# Mutational analysis of a nanobody designed against diaminopimelate epimerase

The target is a diaminopimelate epimerase from Lachnospiraceae, represented by a sequence that may be a single domain. The site considered here brings together helices, strands and loops, with a mixture of charged and hydrophobic side chains.

Target sequence: MARQIIFHKYQGTENGFLIYDIRKNGGEMNDGLLHMIQSRNFGMDLDGILVGPYLIDGSLKMKLLDRQGNEVSMKKESADVPVSYMKEAGYLPGECPQMEQRPEKIYCWC

The binder is a nanobody (VHH) of 114 residues, for which modelling initially finds no reliable placement on the target.

Starting sequence: QVQLVESGGGLVQVGGSLRLSCVVSGSISSLQFMGWYRQAPGKRREMVADIIFTGNTFYAGSVKGRFTISRDNAKKTSYLQMNNVKPEDTGVYYCRLQSSGDYWGQGTQVTVSS

The two are predicted to dock like this:
């Protein structure tokens, strides 16, 4: 039976991301899921896929992957997106900043 | 030096219950994830449950509603309560601590018999 996979879709005025939460999905992103993402149109052009959260060097962070699955640096203009997601999802304390567009949940069967 | 010691593994009948424990020794930061992973023969290690420093919990779909992760920060211990176990729950269960480093226990065998 196919497993249900949860993505969160963020679309701002100048950026768009899929968010793959490794806790909610019960595991790491894999090549099969990446291939599925590359083969589908999620109603937007994507700047990348945010994966995580991970605890890196004492800080909670999300990795940004390009369409090929390579880790790339987050643009300064988009740096608030992973933090806002982590606050809304309950990983970080504090108030969720106002966002132009809230992430929406997308269910996929793989 | 951070060390993780699992206990509580063993043989359990289908439909039964088992409680796993993982005690952490050494110094750890307040920012941590404590989790349980499992590996069946010939399969990749998979996440079972995770509990983060805010108290929020996360579960693999295959165990949601049957397993419960909890922790006792004073004892630096995480627990995995396994209820209504199924044959597919058989495997080696590993405790994981993500803190300033990424640490794994040695693993404890859980075998579900019919």
């Amino acid at each position: 039976m196919a497993r249900q996979i949860i993505f969160h879709k963020y679309q701002g005025t100048e950026n768009g991301f899929l968010i793959y939460d490794i806790r909610k999905n019960g595991g790491e992103m894999n090549d099969g899921l990446l291939h599925m993402i590359q083969s589908r149109n999620f109603g937007m052009d994507l700047d990348g896929i945010l994966v995580g959260p991970y605890l890196i060097d004492g800080s909670l962070k999300m990795k940004l992957l390009d369409r090929q699955g390579n880790e790339v640096s987050m643009k300064k203009e988009s740096a608030d997106v992973p933090v806002s997601y982590m606050k809304e999802a309950g990983y970080l304390p504090g108030e969720c900043p106002q966002m132009e567009q809230r992430p929406e949940k997308i269910y996929c069967w793989c | 030096q951070v060390q993780l010691v699992e206990s509580g593994g063993g043989l359990v009948q289908v439909g039964g219950s088992l409680r796993l424990s993982c005690v952490v020794s050494g110094s750890i930061s307040s920012l941590q994830f404590m989790g349980w992973y499992r590996q069946a023969p010939g399969k990749r290690r998979e996440m079972v449950a995770d509990i983060i420093f805010t108290g929020n919990t996360f579960y693999a779909g295959s165990v949601k509603g049957r397993f419960t992760i909890s922790r006792d920060n004073a004892k630096k211990t995480s627990y995995l309560q396994m209820n209504n176990v199924k044959p597919e729950d058989t495997g080696v269960y590993y405790c994981r601590l993500q803190s300033s480093g990424d640490y794994w226990g040695q693993g404890t065998q859980v075998t579900v018999s019919s």

Numbering runs sequentially along each chain and follows no antibody convention. All structures and effects on binding are computed, and none has been tested experimentally. Each round mutates the baseline, the best design so far, within the three complementarity-determining regions (CDRs).

## Round 1: L31M, D50R, T54A

Next to the baseline, the L31M, D50R and T54A variant is predicted to bind worse. The mutations make a CDR1 side chain more flexible, reverse a CDR2 charge and remove a nearby hydroxyl. Neither design docks reliably, so contacts cannot explain the loss, and the starting sequence remains the baseline.

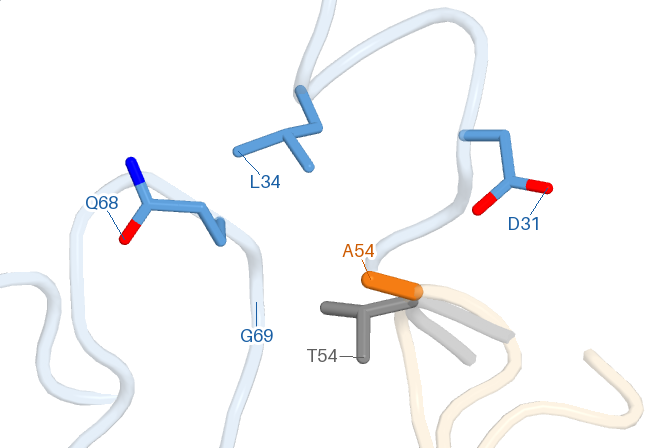
T54A near target Asp31, Leu34, Gln68 and Gly69, with the old binder laid onto the new pose; close-ups show old side chains in gray, new ones in orange and target residues in blue. Only one of the repeated predictions is pictured each time, with dashes for its possible hydrogen bonds; a bond that most other predictions lack is treated as absent in the text.

## Round 2: I52V, Q98R, S99D

With I52V, Q98R and S99D introduced, the computed affinity falls. CDR2 loses a methylene group, while two neutral CDR3 residues take on opposite charges. The binder's position stays uncertain, leaving no identifiable partner for either charge, and the set is dropped.

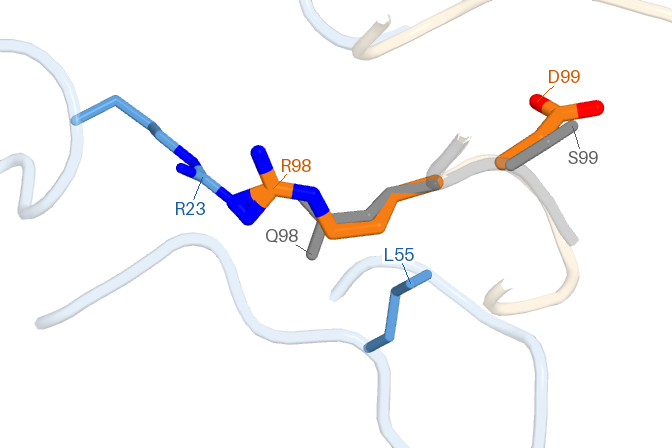
Q98R and S99D near target Arg23 and Leu55, with the old binder superposed on the new pose.

## Round 3: L31V, D50S

In the L31V and D50S variant, the binder's modelled hold on the target is weaker. Both side chains shorten, and CDR2 gives up a negative charge. No defined interface emerges to show which change matters, and neither is kept.

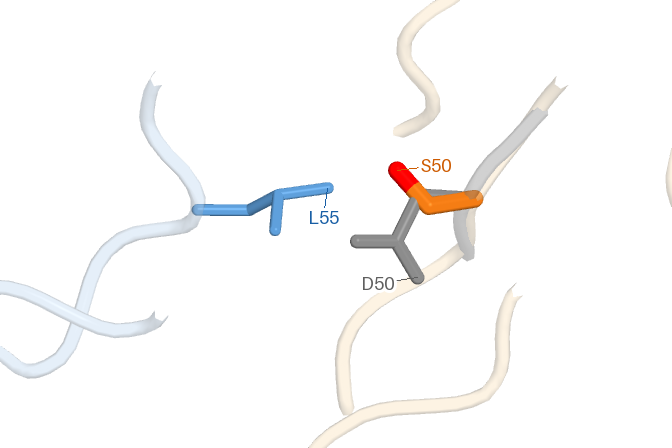
D50S near target Leu55, with the old binder superposed on the new pose.

## Round 4: L31Y, F58L

The binder is changed by L31Y and F58L, and the predicted result is impaired binding. CDR1 gains an aromatic ring as CDR2 loses one. The orientation of the complex remains unresolved, and the baseline stands.

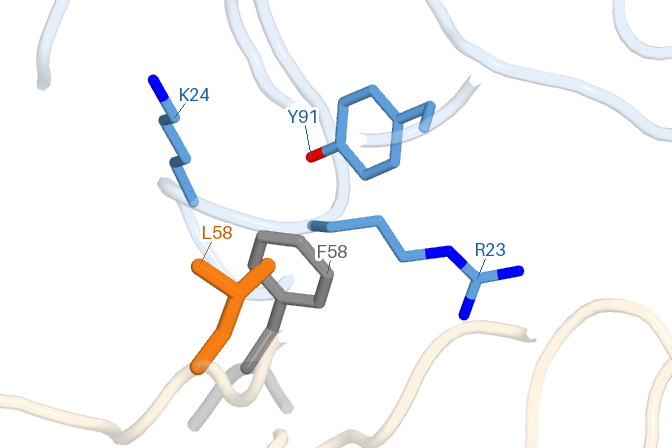
F58L beside target Arg23, Lys24 and Tyr91.

## Round 5: L31F, N56D, S99D

Compared with the baseline, the L31F, N56D and S99D variant is expected to bind less well. It enlarges a CDR1 side chain and adds two carboxylates, which are costly to bury without partners. The model is too uncertain to show whether that cost applies, and the variant is discarded.

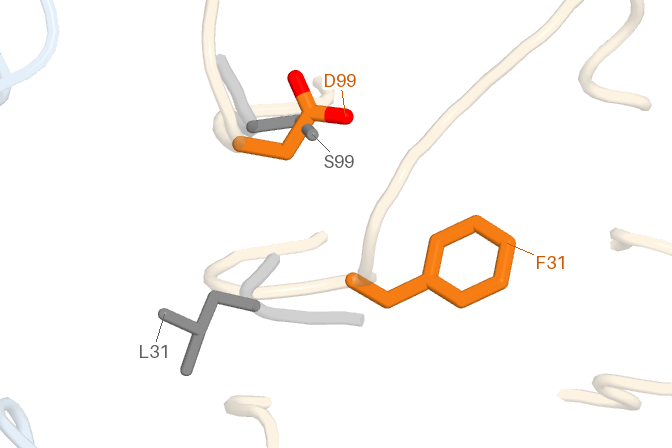
S99D and L31F, with the old binder superposed on the new pose and no target residue close enough to draw.

## Round 6: N56Y, F58W, S99P

Once N56Y, F58W and S99P are introduced, the predicted affinity declines. Tyrosine and tryptophan add aromatic surface to CDR2, and proline restricts the CDR3 backbone. The added bulk and rigidity yield no convincing binding mode and are not retained.

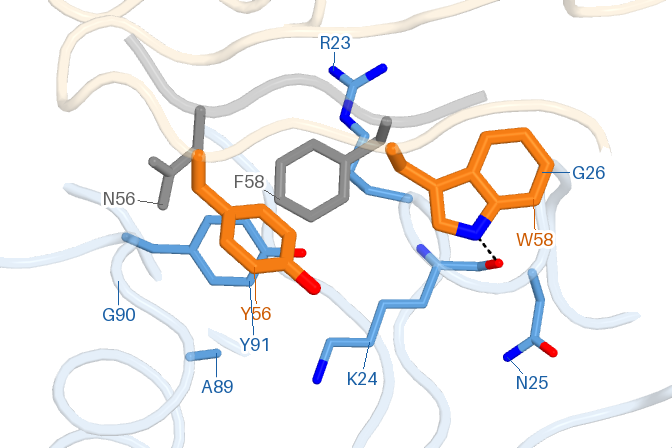
F58W and N56Y beside target residues Arg23 to Gly26 and Ala89 to Tyr91.

## Round 7: F33L, F58I

In the F33L and F58I variant, the computed hold on the target loosens. Two flat rings on the binder become branched aliphatic groups, preserving hydrophobicity while altering shape. There are no dependable contacts to interpret, and the baseline is unchanged.

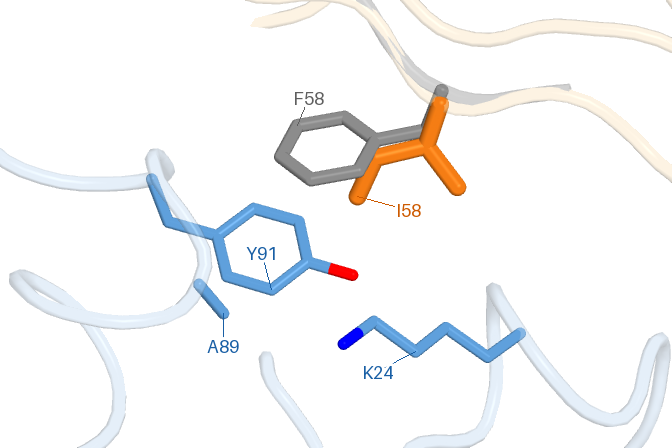
F58I near target Lys24, Ala89 and Tyr91, with the old binder superposed on the new pose.

## Round 8: F53I, F58Q

The binder receives F53I and F58Q, and modelled binding suffers. CDR2 trades both phenylalanines for a smaller hydrophobic group and a polar amide. Lost nonpolar surface is a possible cause, though no trustworthy complex supports the inference. Both mutations are set aside.

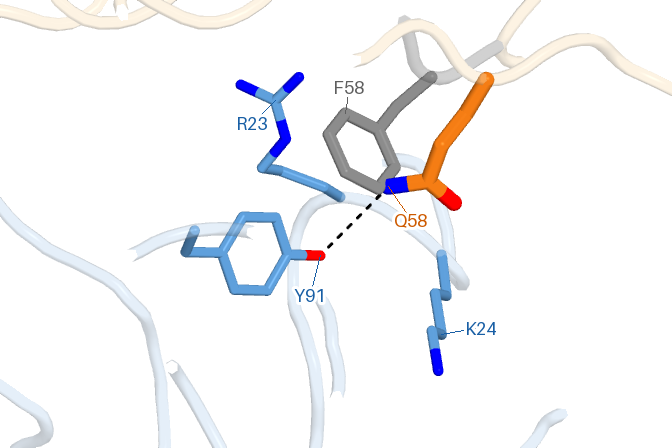
F58Q beside target Arg23, Lys24 and Tyr91.

## Round 9: F33Q, F53I

Relative to the baseline, the F33Q and F53I variant is predicted to bind more weakly. CDR1 and CDR2 each lose a ring, and binder position 33 becomes polar. Docking is again inconclusive, so the starting sequence carries on.

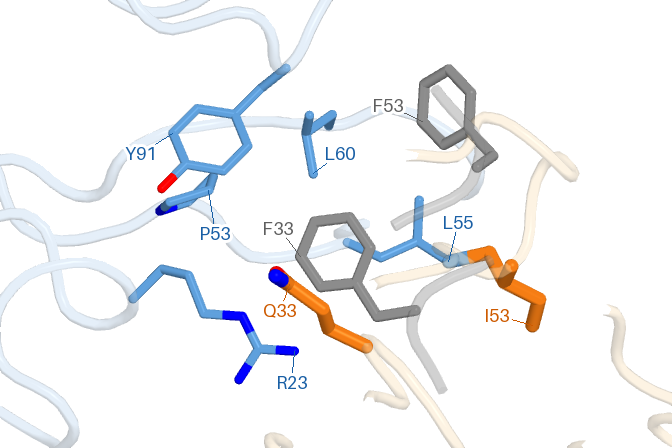
F33Q and F53I with target Arg23, Pro53, Leu55, Leu60 and Tyr91.

## Round 10: T54Y, S99W

With T54Y and S99W in place, the expected affinity drops. Two small hydroxyl-bearing binder residues become large aromatics. These need much more room, but crowding cannot be established without a settled interface. Neither is adopted.

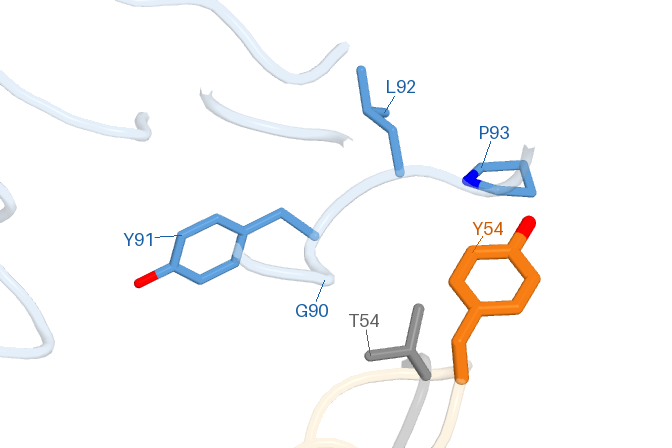
T54Y beside target Gly90, Tyr91, Leu92 and Pro93.

## Round 11: F33V, I52V, N56V

In the F33V, I52V and N56V variant, the binder's predicted hold on the target is far stronger, and this design becomes the baseline. A well-defined complex now appears, in which binder Val33 rests against target Arg23, Val52 against target Tyr91 and Val56 against target Gly90.

Valine is compact, nonpolar and conformationally restricted, which suits contact with an arginine's hydrocarbon stem, a tyrosine ring or the backbone exposed at a glycine. The three together plausibly let the binder sit closely against the site. None can be credited alone, and I52V was also part of the unfavorable set in round 2.

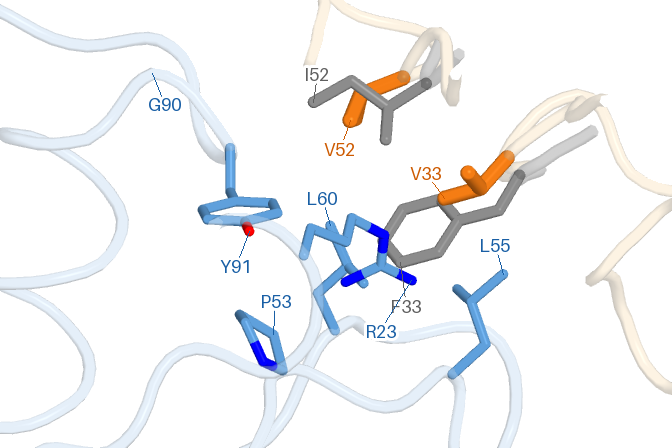
F33V and I52V with target Arg23, Pro53, Leu55, Leu60, Gly90 and Tyr91.

## Round 12: D50N, V52A, F58L

The binder is altered by D50N, V52A and F58L, and what follows is a severe impairment of computed binding. In the baseline, binder Asp50 lies against target Arg23 and forms a salt bridge with it, while binder Phe58 spans target Arg23, Lys24 and Tyr91.

Asparagine lacks the charge for that bridge, leucine lacks the broad ring, and alanine offers target Tyr91 less surface than valine does. Any of these could explain why the variant no longer docks reliably. The round 11 design is retained.

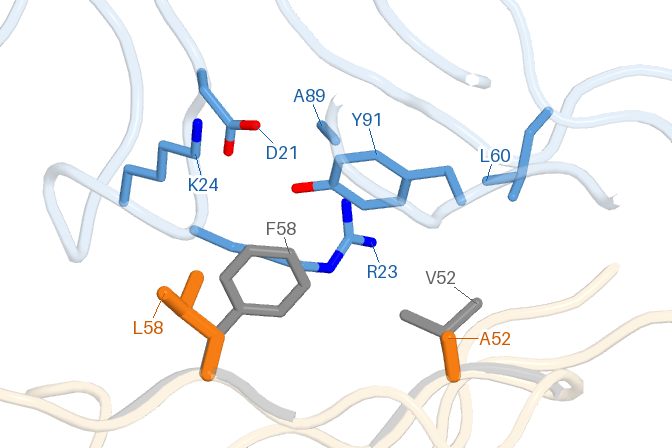
F58L and V52A laid onto the earlier design's pose, near target residues including Arg23, Lys24 and Tyr91.

## Round 13: V33Q, V56I

Next to the baseline, the V33Q and V56I variant is predicted to bind far worse. The valine against target Arg23 becomes longer and polar, and the valine against target Gly90 gains a carbon. The defined binding mode disappears, suggesting that at least one position is sensitive to size or polarity. Both valines stay.

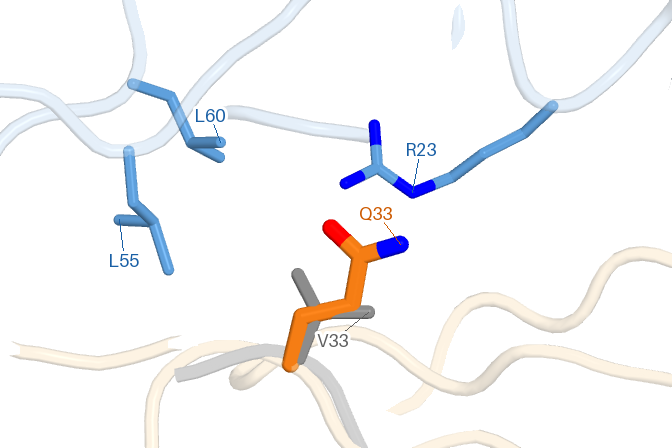
V33Q laid onto the earlier design's pose, near target Arg23, Leu55 and Leu60.

## Round 14: L31T, V33M, V52W

With L31T, V33M and V52W introduced, the modelled affinity falls sharply. The original binder residues touch target Gly58, Arg23 and Tyr91, respectively, whereas the variant cannot be placed with confidence. Tryptophan may be too large for the space valine fills, although the polar threonine and longer methionine could also contribute. The set is rejected.

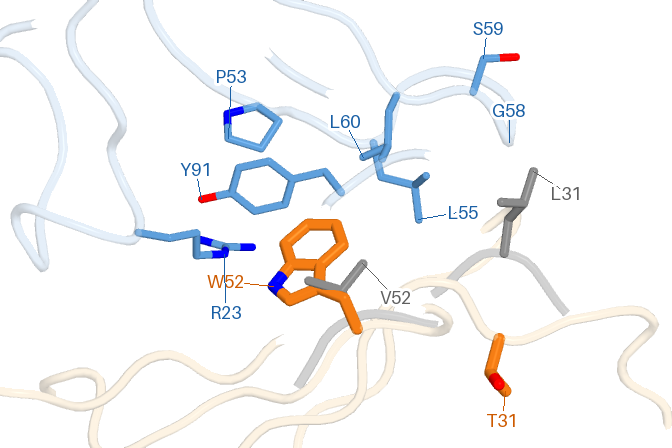
V52W and L31T near target residues including Arg23, Gly58, Leu60 and Tyr91.

## Round 15: V33F, S99D

In the V33F and S99D variant, the expected hold on the target is weaker. Binder Phe33 keeps the contact with target Arg23 and also reaches Leu60 and Tyr91, but binder Met47 and Asp50 lose their packing against that arginine. Binder Asp99, like the serine before it, only grazes target Leu55.

The ring may gain its contacts at its neighbors' expense, or the new charge may be poorly suited to a nonpolar setting. The baseline is kept.

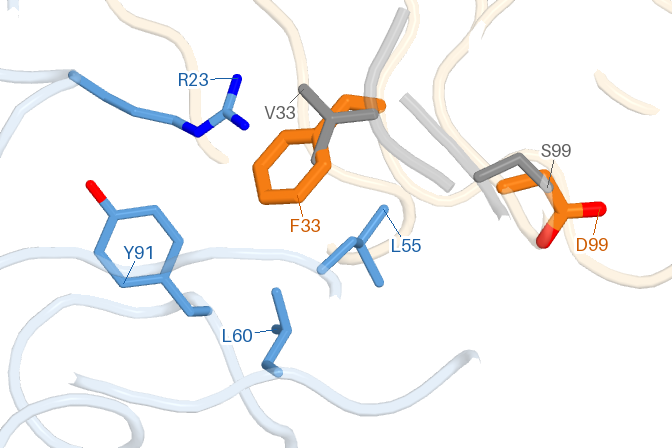
V33F and S99D with target Arg23, Leu55, Leu60 and Tyr91.

## Round 16: V52F, T54H

The binder takes on V52F and T54H, and predicted binding is greatly impaired. In the baseline, binder Thr54 hydrogen-bonds to the backbone of target Gly90 and leans on Leu92, while binder Val52 meets the intervening Tyr91. The variant has no reliable placement, perhaps because rings cannot reproduce the fit of short, branched side chains along this loop. Neither mutation is carried forward.

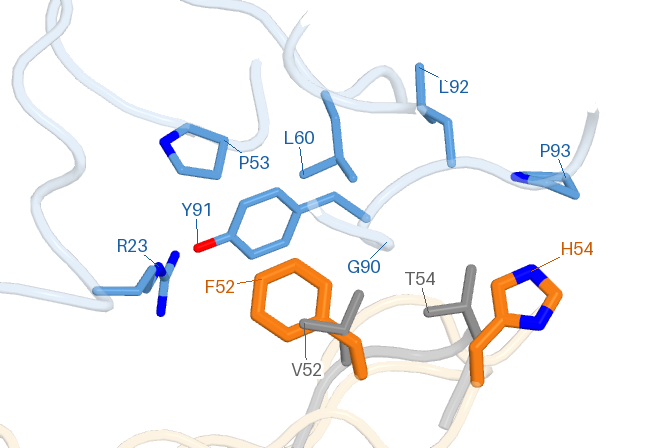
T54H and V52F near target residues including Arg23 and Gly90 to Pro93.

## Round 17: L31V, M34L

Compared with the baseline, the L31V and M34L variant is predicted to bind better, and it becomes the new baseline. Binder Leu31 sits against target Gly58, whereas Val31 only brushes target Leu55, Gly58 and Leu60. Binder position 34 makes no persistent target contact as either methionine or leucine.

These contacts do not readily explain the gain. Leu34 might help shape CDR1 from within, but its effect is not isolated, and L31V accompanied a loss in the different setting of round 3.

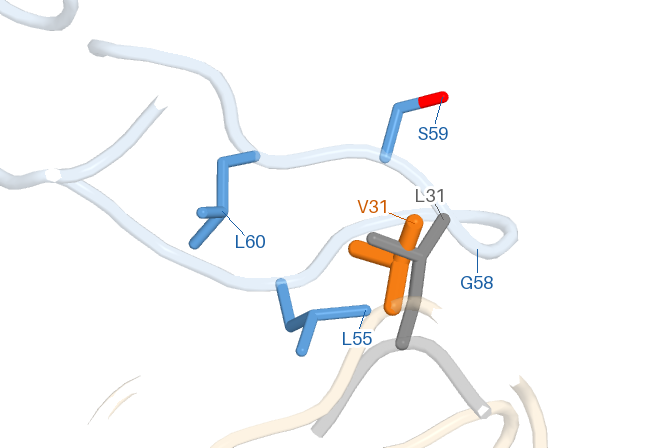
L31V beside target Leu55, Gly58, Ser59 and Leu60.

## Round 18: T54L, F58D

After T54L and F58D are introduced, the computed affinity drops steeply. Leucine has no hydroxyl to offer the backbone of target Gly90, and aspartate removes the ring that covers target Arg23, Lys24 and Tyr91. Although a negative charge might seem suited to two basic neighbors, the complex becomes poorly defined. The lost packing, the lost hydrogen bond or both may be responsible, and the baseline stands.

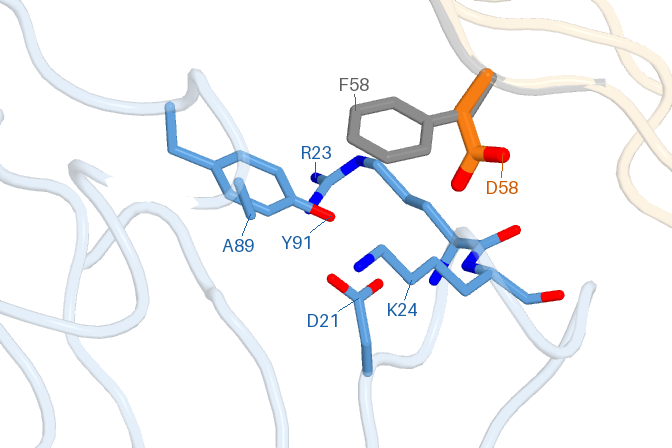
F58D laid onto the earlier design's pose, near target Asp21, Arg23, Lys24, Ala89 and Tyr91.

## Round 19: V33F, V56S

In the V33F and V56S variant, the modelled hold on the target is far weaker. Binder Phe33 again extends beyond target Arg23 to Leu60 and Tyr91. Binder Ser56 keeps the contact with target Gly90 and adds a hydrogen bond to its backbone, but binder Gln98 loses its packing against target Leu55.

As in round 15, the larger residue coincides with a lost contact elsewhere, suggesting a disturbed fit. The new hydrogen bond may also do little more than replace one with water. Neither mutation is kept.

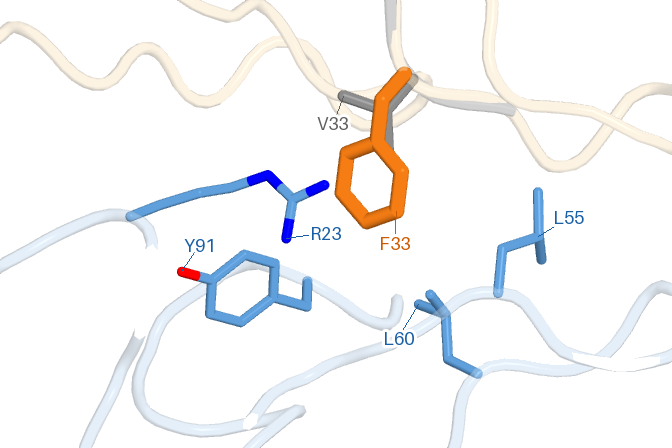
V33F with target Arg23, Leu55, Leu60 and Tyr91.

## What the predictions favor

The best design overall comes from round 17. It carries L31V, F33V, M34L, I52V and N56V and is predicted to bind far better than the starting nanobody.

Final sequence: QVQLVESGGGLVQVGGSLRLSCVVSGSISSVQVLGWYRQAPGKRREMVADIVFTGVTFYAGSVKGRFTISRDNAKKTSYLQMNNVKPEDTGVYYCRLQSSGDYWGQGTQVTVSS

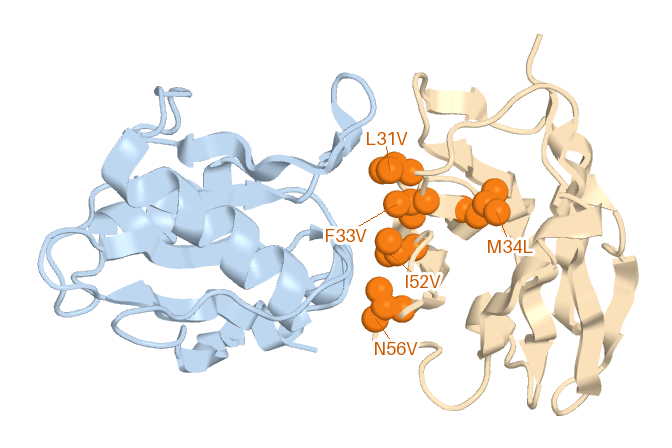
The final complex, with the target in pale blue, the binder in pale orange and side chains that differ from the start as orange spheres.

Two target features organize the modelled interface. The first is Arg23, which receives a salt bridge from binder Asp50, a hydrogen bond from Gln98 and packing from Val33, Phe58 and framework Met47. Binder Phe58 also reaches target Lys24 and Tyr91, while Gln98 reaches target Leu55. The second is the target loop from Gly90 to Pro93, lined by binder Val52, Phe53, Thr54 and Val56.

The predictions therefore favor a binder with compact, branched hydrophobic residues at 33, 52 and 56, an acid at 50, a small hydrogen-bond donor at 54, phenyl rings at 53 and 58, and a neutral amide at 98. Val31 and Leu34 are favored as a pair. Because every round combines mutations, these individual preferences remain inferences. The models disfavor combinations that put bulky groups at 33, 52 or 54, remove the charge at 50 or replace Phe58, and extra contacts at one position are no assurance of a better overall fit.